# Tuning a minibinder against a bacterial BFN domain

An isoleucine juts from a strand of the target, a bacterial BFN domain-containing protein, and side chains from distant parts of a 63-residue helical minibinder gather around it. From there the interface spreads across neighbouring strands to a target helix. We follow this binder through single substitutions, each made in the best design so far, called the parent. All structures and outcomes here are computed predictions, and none has been checked by experiment.

Target sequence: MYKEAKYITTIPGNDRKTAYLLCKNPKILVPMELKDESNFFYPDLCTIFRHILTTLRAEVVSSKIYKLQDGAFYTYLTLKQERKFTDINIPPVVALKICRMLDTPIFIDEKIIKNLGFFVSREMIENALKDSTKDH

Starting binder: MTLPQKRMMVLIEIVKNIATGDKSFLDKYTEQEKEVYRQIKKAYSKEEIIETVKELREVENEN

Folding the sequences together gives this model.
Amino acid sequence: MYKEAKYITTIPGNDRKTAYLLCKNPKILVPMELKDESNFFYPDLCTIFRHILTTLRAEVVSSKIYKLQDGAFYTYLTLKQERKFTDINIPPVVALKICRMLDTPIFIDEKIIKNLGFFVSREMIENALKDSTKDH
Amino acid sequence: MTLPQKRMMVLIEIVKNIATGDKSFLDKYTEQEKEVYRQIKKAYSKEEIIETVKELREVENEN
């Protein structure tokens, strides 16, 4: 079973970066450690992809992070063209960028959430933001 | 606590101390946590770090 998540940010590391996805009810962050190798995803490629979709009258419906095996995440993107749905396996880094660009839902298998997810303290978040502001 | 969890906790702690500029929280960090701090500070502006934590605060999805 899948739960919807929101891509929040990617925090850098030495040889890996960690993407964070936020699930609701309860509020759980799911970290995805990704290899830091795909920093050459050019902005023009996103634009070209959007144009290709438009030309083919296709749309991205969602993506699903469906498997974690040997430290690697497996993701597919669901496309709709003329009432047909097609799933394409793509790297998770690419899926996150596409879904953010197109504002499409991301789903995570509940087994992955149970395995890697951690609760985020509402008190800590609220206190940090309260202490951080000078303007408000 | 896993490394991904530590990374997020360090980011939140930075925001908590951003207005005062107080870095005393680093005194109790391990070297791994200090390295996480340096990586975050190098990669993010203060505004980006604050905005990230604001996104974590969102309790309702509008769609």
């Amino acid at each position: 079973m899948y739960k919807e998540a929101k891509y929040i940010t990617t925090i850098p590391g030495n040889d890996r970066k960690t993407a964070y996805l936020l699930c609701k009810n309860p509020k759980i962050l799911v970290p995805m450690e990704l290899k830091d190798e795909s920093n050459f995803f050019y902005p023009d490629l996103c634009t070209i992809f959007r144009h290709i979709l438009t030309t083919l009258r296709a749309e991205v419906v969602s993506s699903k992070i469906y498997k974690l095996q040997d430290g690697a995440f497996y993701t597919y993107l669901t496309l709709k063209q003329e009432r047909k749905f097609t799933d394409i396996n793509i790297p998770p880094v690419v899926a996150l960028k596409i879904c953010r660009m197109l504002d499409t839902p991301i789903f995570i298998d509940e087994k992955i959430i149970k395995n890697l997810g951690f609760f985020v303290s509402r008190e800590m978040i609220e206190n940090a933001l309260k202490d951080s502001t000078k303007d408000h | 606590m896993t490394l991904p969890q530590k990374r997020m906790m360090v980011l939140i702690e930075i925001v908590k101390n951003i207005a005062t500029g107080d870095k005393s929280f680093l005194d109790k960090y391990t070297e791994q946590e200090k390295e996480v701090y340096r990586q975050i500070k190098k990669a993010y502006s203060k505004e980006e770090i604050i905005e990230t934590v604001k996104e974590l605060r969102e309790v309702e999805n509008e769609n």

(1) The first candidate is Y44M. In a binder loop, Y44 hydrogen bonds to target T9 and the backbone of T10, and rests against that central isoleucine, I11. The binder with Y44M is predicted to bind about as avidly as the parent, which stays in place. Methionine trades those contacts for packing on target P12, while binder R7 gains a hydrogen bond to target T18. The tyrosine's hydrogen bonds appear to be replaceable.

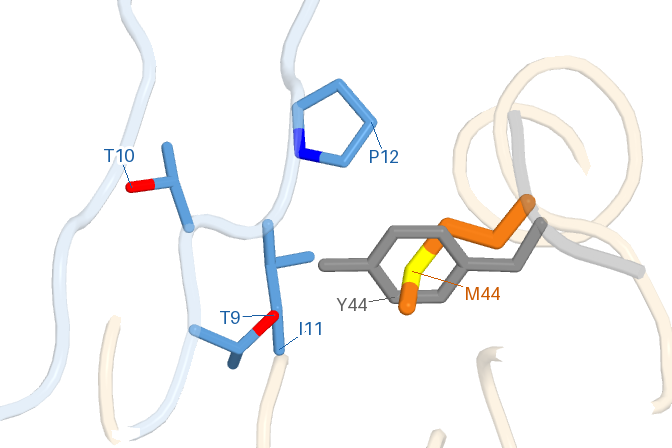
Y44M, with the old side chain in gray, the new one in orange, and target T9, T10, I11 and P12 in blue. Dashes in these pictures mark polar contacts in a single prediction; a bond that most other predictions lack is treated as absent in the text.

(2) R7F changes an arginine in the binder's first helix that lies against target I11 and hydrogen bonds to the backbone of P12. This variant shows far poorer predicted binding. It has no reliable bound position, so its contacts cannot be read. A rigid ring may be a poor substitute for a flexible chain with a charged, hydrogen-bonding tip.

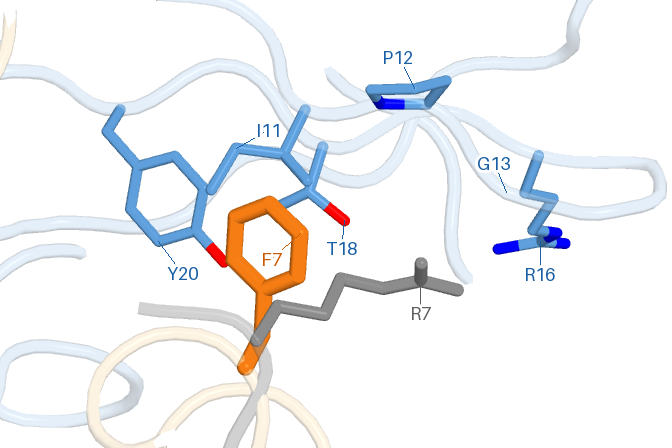
R7F overlaid on the parent's pose, near target I11, P12, T18 and Y20.

(3) Y44F removes only the hydroxyl from the binder tyrosine that touches target T9, T10 and I11. The thing to know about Y44F is that it strengthens the modelled interaction, and this candidate becomes the parent. Phenylalanine gives up the hydrogen bonds but packs on both target I11 and P12. Since methionine reaches only P12, the likely advantage is a nonpolar ring that covers the pair.

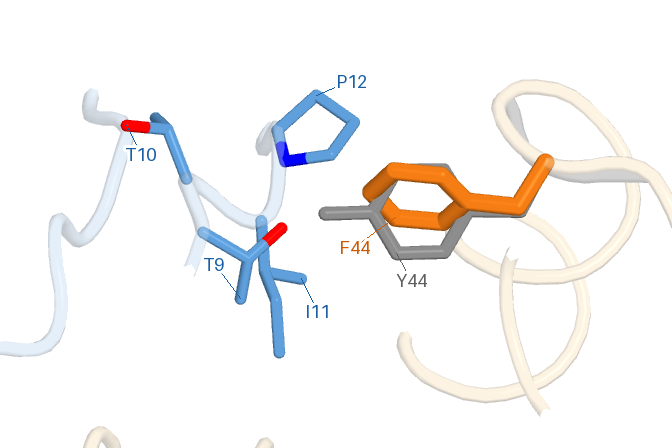
Y44F beside target T9, T10, I11 and P12.

(4) With Y44F carried forward, L56M alters the binder's fourth helix, where L56 nestles among target I8, L29 and I125 and makes a backbone hydrogen bond to K27. Predicted affinity declines steeply from the parent's. No dependable pose emerges. Both side chains are hydrophobic, so shape may be the issue, with branched leucine fitting where the longer, more flexible methionine does not.

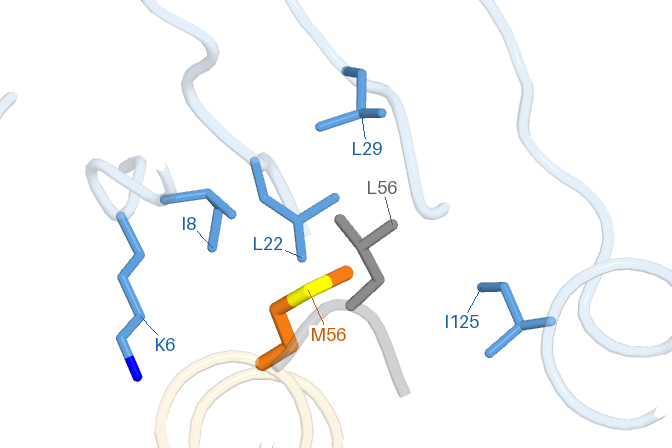
L56M placed on the parent's pose, among target I8, L22, L29 and I125.

(5) R7Q replaces binder R7, which in the current parent packs against target I11. Versus the parent, this candidate is expected to bind far worse. Its placement on the target is uncertain. Glutamine can hydrogen bond but is shorter and uncharged, which suggests that polarity alone cannot do the arginine's job.

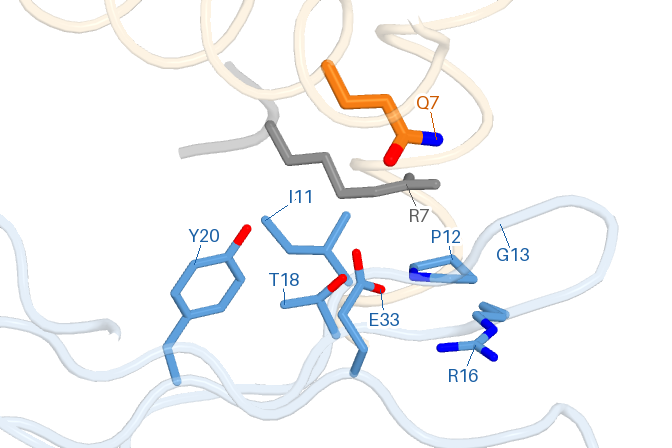
R7Q superimposed on the parent's pose, near target I11, P12, T18 and E33.

(6) M8I changes a first-helix methionine that lies across target Y20, L29 and F118. The computed verdict on this variant is strongly detrimental. The complex cannot be modelled with confidence. Isoleucine branches close to the backbone and has less reach, so it may be unable to span the same hydrophobic patch.

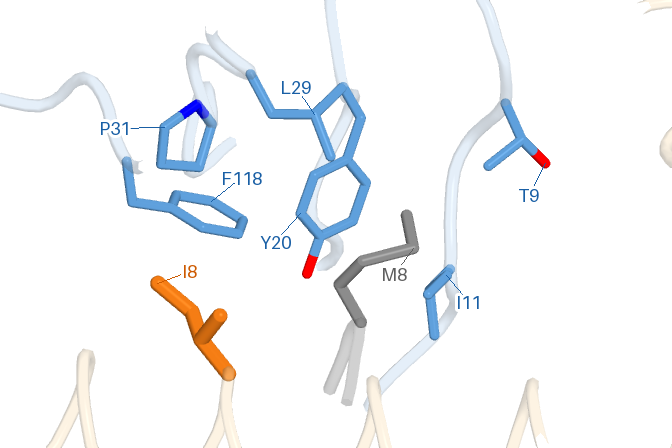
M8I overlaid on the parent's pose, with target Y20, L29, P31 and F118.

(7) K16P swaps the lysine at the end of the binder's first helix, which touches target A128 and D131. The binder with K16P is predicted to bind far less avidly than the parent. Proline keeps the A128 contact but not the one with D131, and binder I40 loses touch with target I11. Lacking a backbone NH, proline may distort the helix and shift packing some distance away.

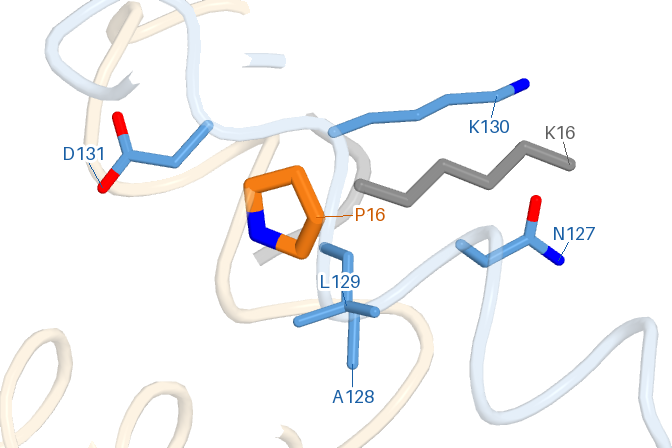
K16P beside the target stretch from N127 to D131.

(8) M9F puts a ring where binder M9 meets target F118 and M124. The variant shows much poorer binding in the prediction. Phenylalanine touches the same residues, but binder P4 loses its packing on target T18, and binder Q39 its packing on target G13. The local contacts do not explain the drop, though the bulkier ring may nudge the whole binder out of register.

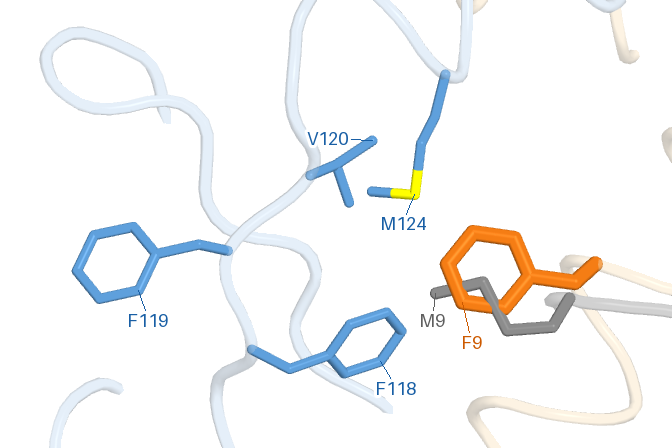
M9F with target F118, F119, V120 and M124.

(9) I18H changes a binder loop residue that leans on target S132. The thing to know about I18H is that it leaves the predicted interaction essentially alone, so it is not carried forward. Histidine only grazes S132, suggesting that this side-chain contact contributes little.

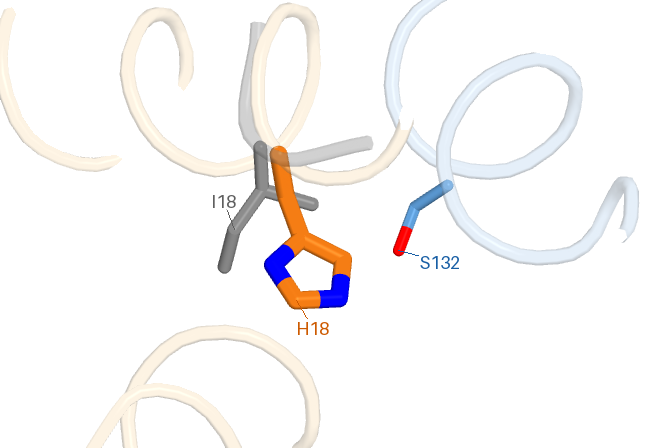
I18H next to target S132.

(10) Q39I alters the binder's third helix, where Q39 lies against target G13 and hydrogen bonds to N14. Expected affinity falls far below the parent's. There is no trustworthy pose to inspect, but isoleucine's side chain cannot hydrogen bond and is probably ill suited to reaching this polar target loop.

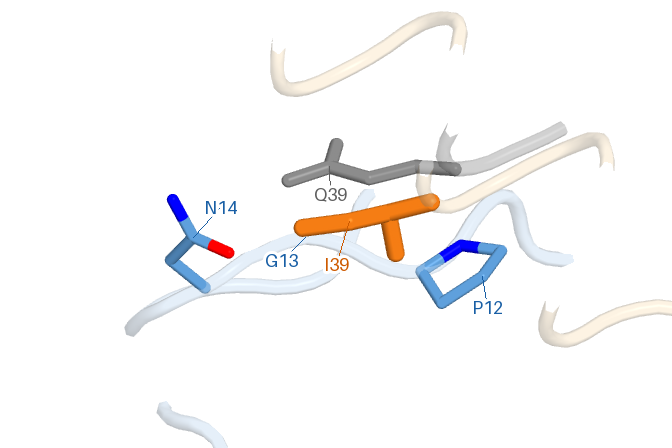
Q39I placed on the parent's pose, by target P12, G13 and N14.

(11) T20Y enlarges a binder loop residue that has no consistent contact with the target. Versus the parent, T20Y is predicted to bind far worse. Its bound position is unresolved, and the contacts offer no explanation. A large ring might crowd the nearby target helix or reshape the binder's own loop.

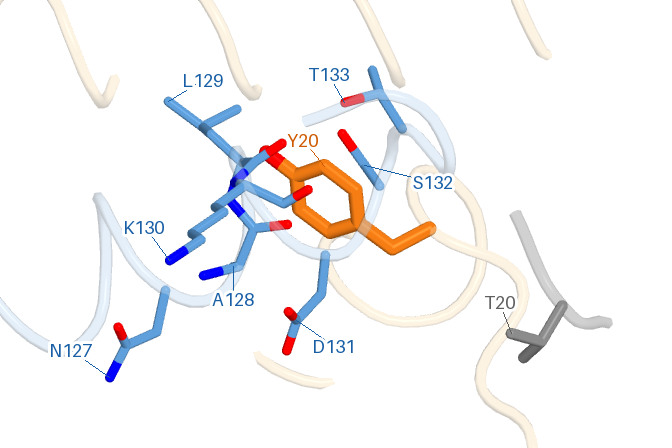
T20Y overlaid on the parent's pose, near target residues N127 to T133.

(12) P4W replaces the proline near the start of the binder's first helix, which sits against target T18, P31 and E33 while its backbone hydrogen bonds to Y20. The modelled verdict is heavily detrimental. No convincing bound arrangement appears. Tryptophan is probably too large for a spot where the binder's backbone comes so close to the target.

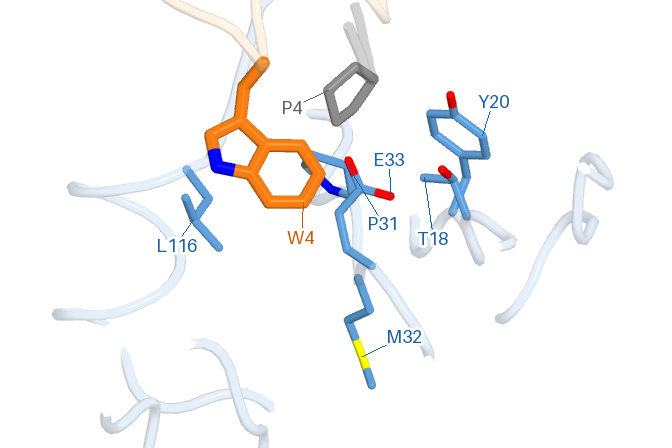
P4W superimposed on the parent's pose, with target T18, Y20, P31 and E33.

(13) E55K reverses the charge of a fourth-helix residue that only brushes target I8 and L22. The binder with E55K is expected to bind about as avidly as the parent, so E55 stays. Lysine packs on target I8 and hydrogen bonds to its backbone. The cost of pinning down a flexible side chain may cancel the value of those contacts.

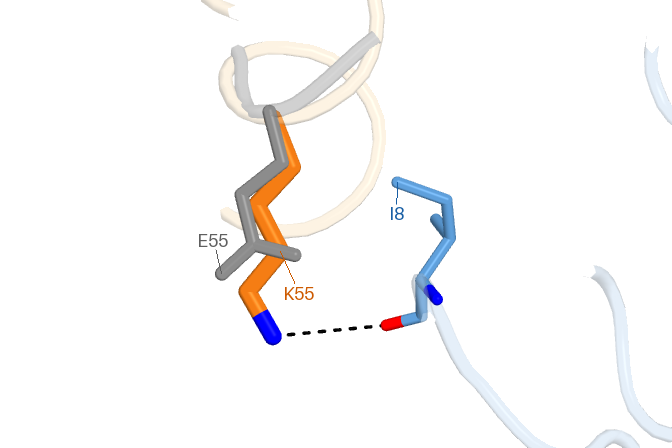
E55K next to target I8.

(14) R7I puts a branched hydrophobic residue where binder R7 touches target I11. The variant shows far poorer computed binding. It cannot be placed reliably on the target. Together with phenylalanine and glutamine, isoleucine suggests that this position depends on arginine's combination of length and charge, beyond simple packing against I11.

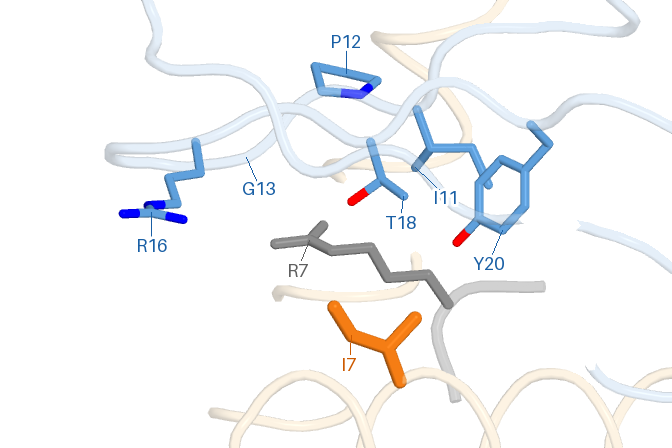
R7I overlaid on the parent's pose, near target I11, P12, T18 and Y20.

(15) E60K reverses a charge in the binder's fourth helix, where E60 rests on target K27 and forms salt bridges with K27 and R122. The thing to know about E60K is that it greatly weakens the predicted interaction. The bound pose becomes uncertain. The likely cause is repulsion, since the substitution sets a positive charge beside positive target side chains.

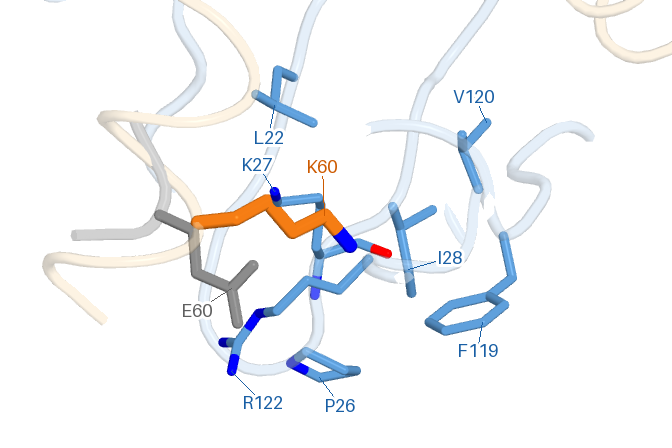
E60K placed on the parent's pose, with target L22, K27, V120 and R122.

(16) Q39N shortens the binder glutamine that contacts target G13 and N14 by one carbon, keeping its amide. Predicted affinity drops sharply from the parent's. The model settles on no dependable pose. As asparagine and isoleucine both fare badly, this position seems to need a polar group and enough length to deliver it.

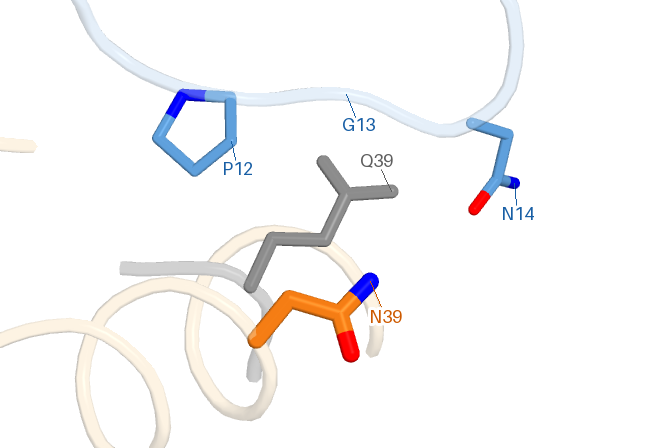
Q39N superimposed on the parent's pose, by target P12, G13 and N14.

(17) R7F returns, now in the parent carrying Y44F, where binder R7 lies against target I11. Versus this parent, it is computed to bind far worse. Again the binder has no well-defined place on the target. The apparent need for arginine thus holds with either tyrosine or phenylalanine at binder position 44.

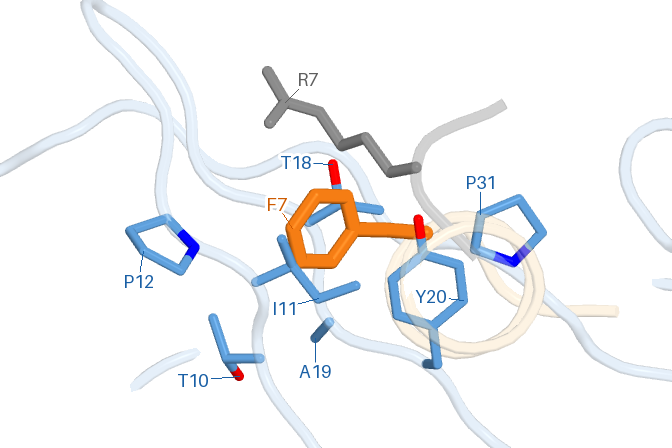
R7F overlaid on the parent's pose, near target T10, I11, P12 and Y20.

(18) V59W enlarges a fourth-helix valine that touches target L22 and K24. The computed verdict is that the substitution is inconsequential, and the parent keeps V59. Tryptophan spreads over target A5, K6, L22, C23 and K24 and hydrogen bonds to the backbone of L22. The contacts do not explain why this broader footprint brings no gain.

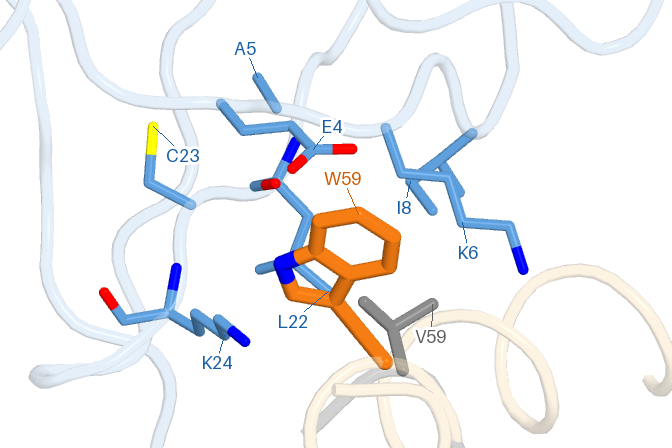
V59W with target A5, K6, L22, C23 and K24.

(19) E60L puts a neutral side chain in place of the binder glutamate that pairs with target K27 and R122. The binder with E60L is predicted to bind more avidly than the parent, and it is kept. Leucine packs against target L22 and K27, and its backbone hydrogen bonds to R122. The backbones of binder V59 and E62 gain hydrogen bonds to target K27, while binder L56 loses its bond to K27 and its contact with target L29. The new packing and rearranged bonds apparently outweigh the salt bridges, which suggests that the trouble with E60K lies mainly in its positive charge.

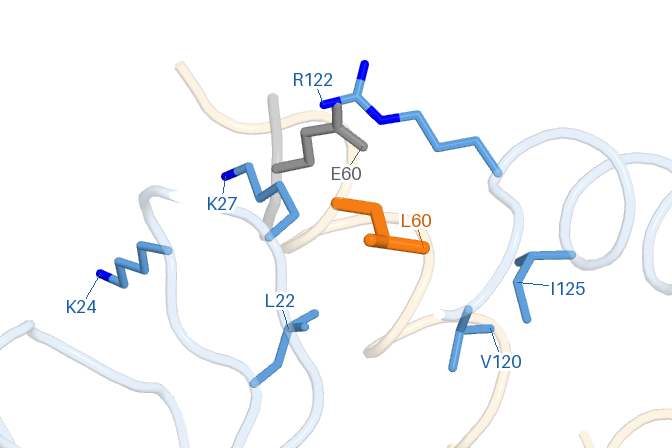
E60L among target L22, K24, K27, V120, R122 and I125.

The best design is Y44F/E60L. Its interface is modelled with confidence, and it is predicted to bind far better than the starting binder.

Final binder: MTLPQKRMMVLIEIVKNIATGDKSFLDKYTEQEKEVYRQIKKAFSKEEIIETVKELREVLNEN

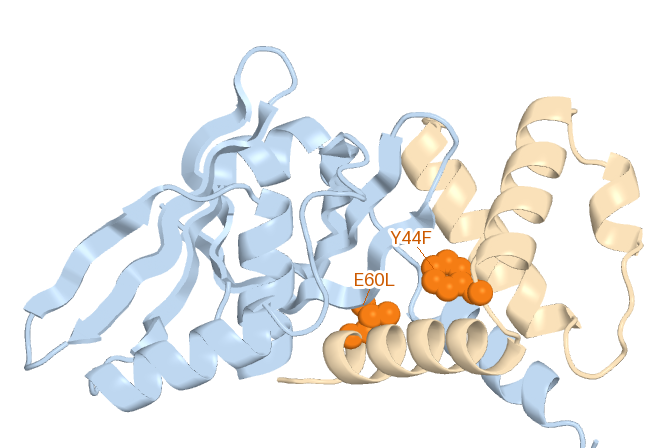
The final complex, with the target in pale blue, the binder in pale orange, and the Y44F/E60L side chains as orange spheres.

The predictions favor a binder that covers this target's hydrophobic patches with closely fitted side chains. In the binder's first helix, that means compact P4 against target T18 and P31, arginine at position 7 beside target I11 and P12, and flexible M8 and M9 over target Y20, L29, F118 and M124. Farther along, they favor the full reach of binder Q39 toward target N14, a nonpolar ring at binder position 44 over target I11 and P12, and leucines at binder positions 56 and 60, the first by target I8 and the second by target L22 and K27.

They disfavor large rings at binder positions 4, 7, 9 and 20, proline at 16, and a positive charge at 60. Even conservative-looking substitutions such as M8I, Q39N and L56M carry large predicted costs. Binder positions 18, 55 and 59 tolerate the substitutions tried, but extra contacts at 55 and 59 bring no predicted benefit. On this surface, the fit of a side chain appears to matter more than how much of the target it touches.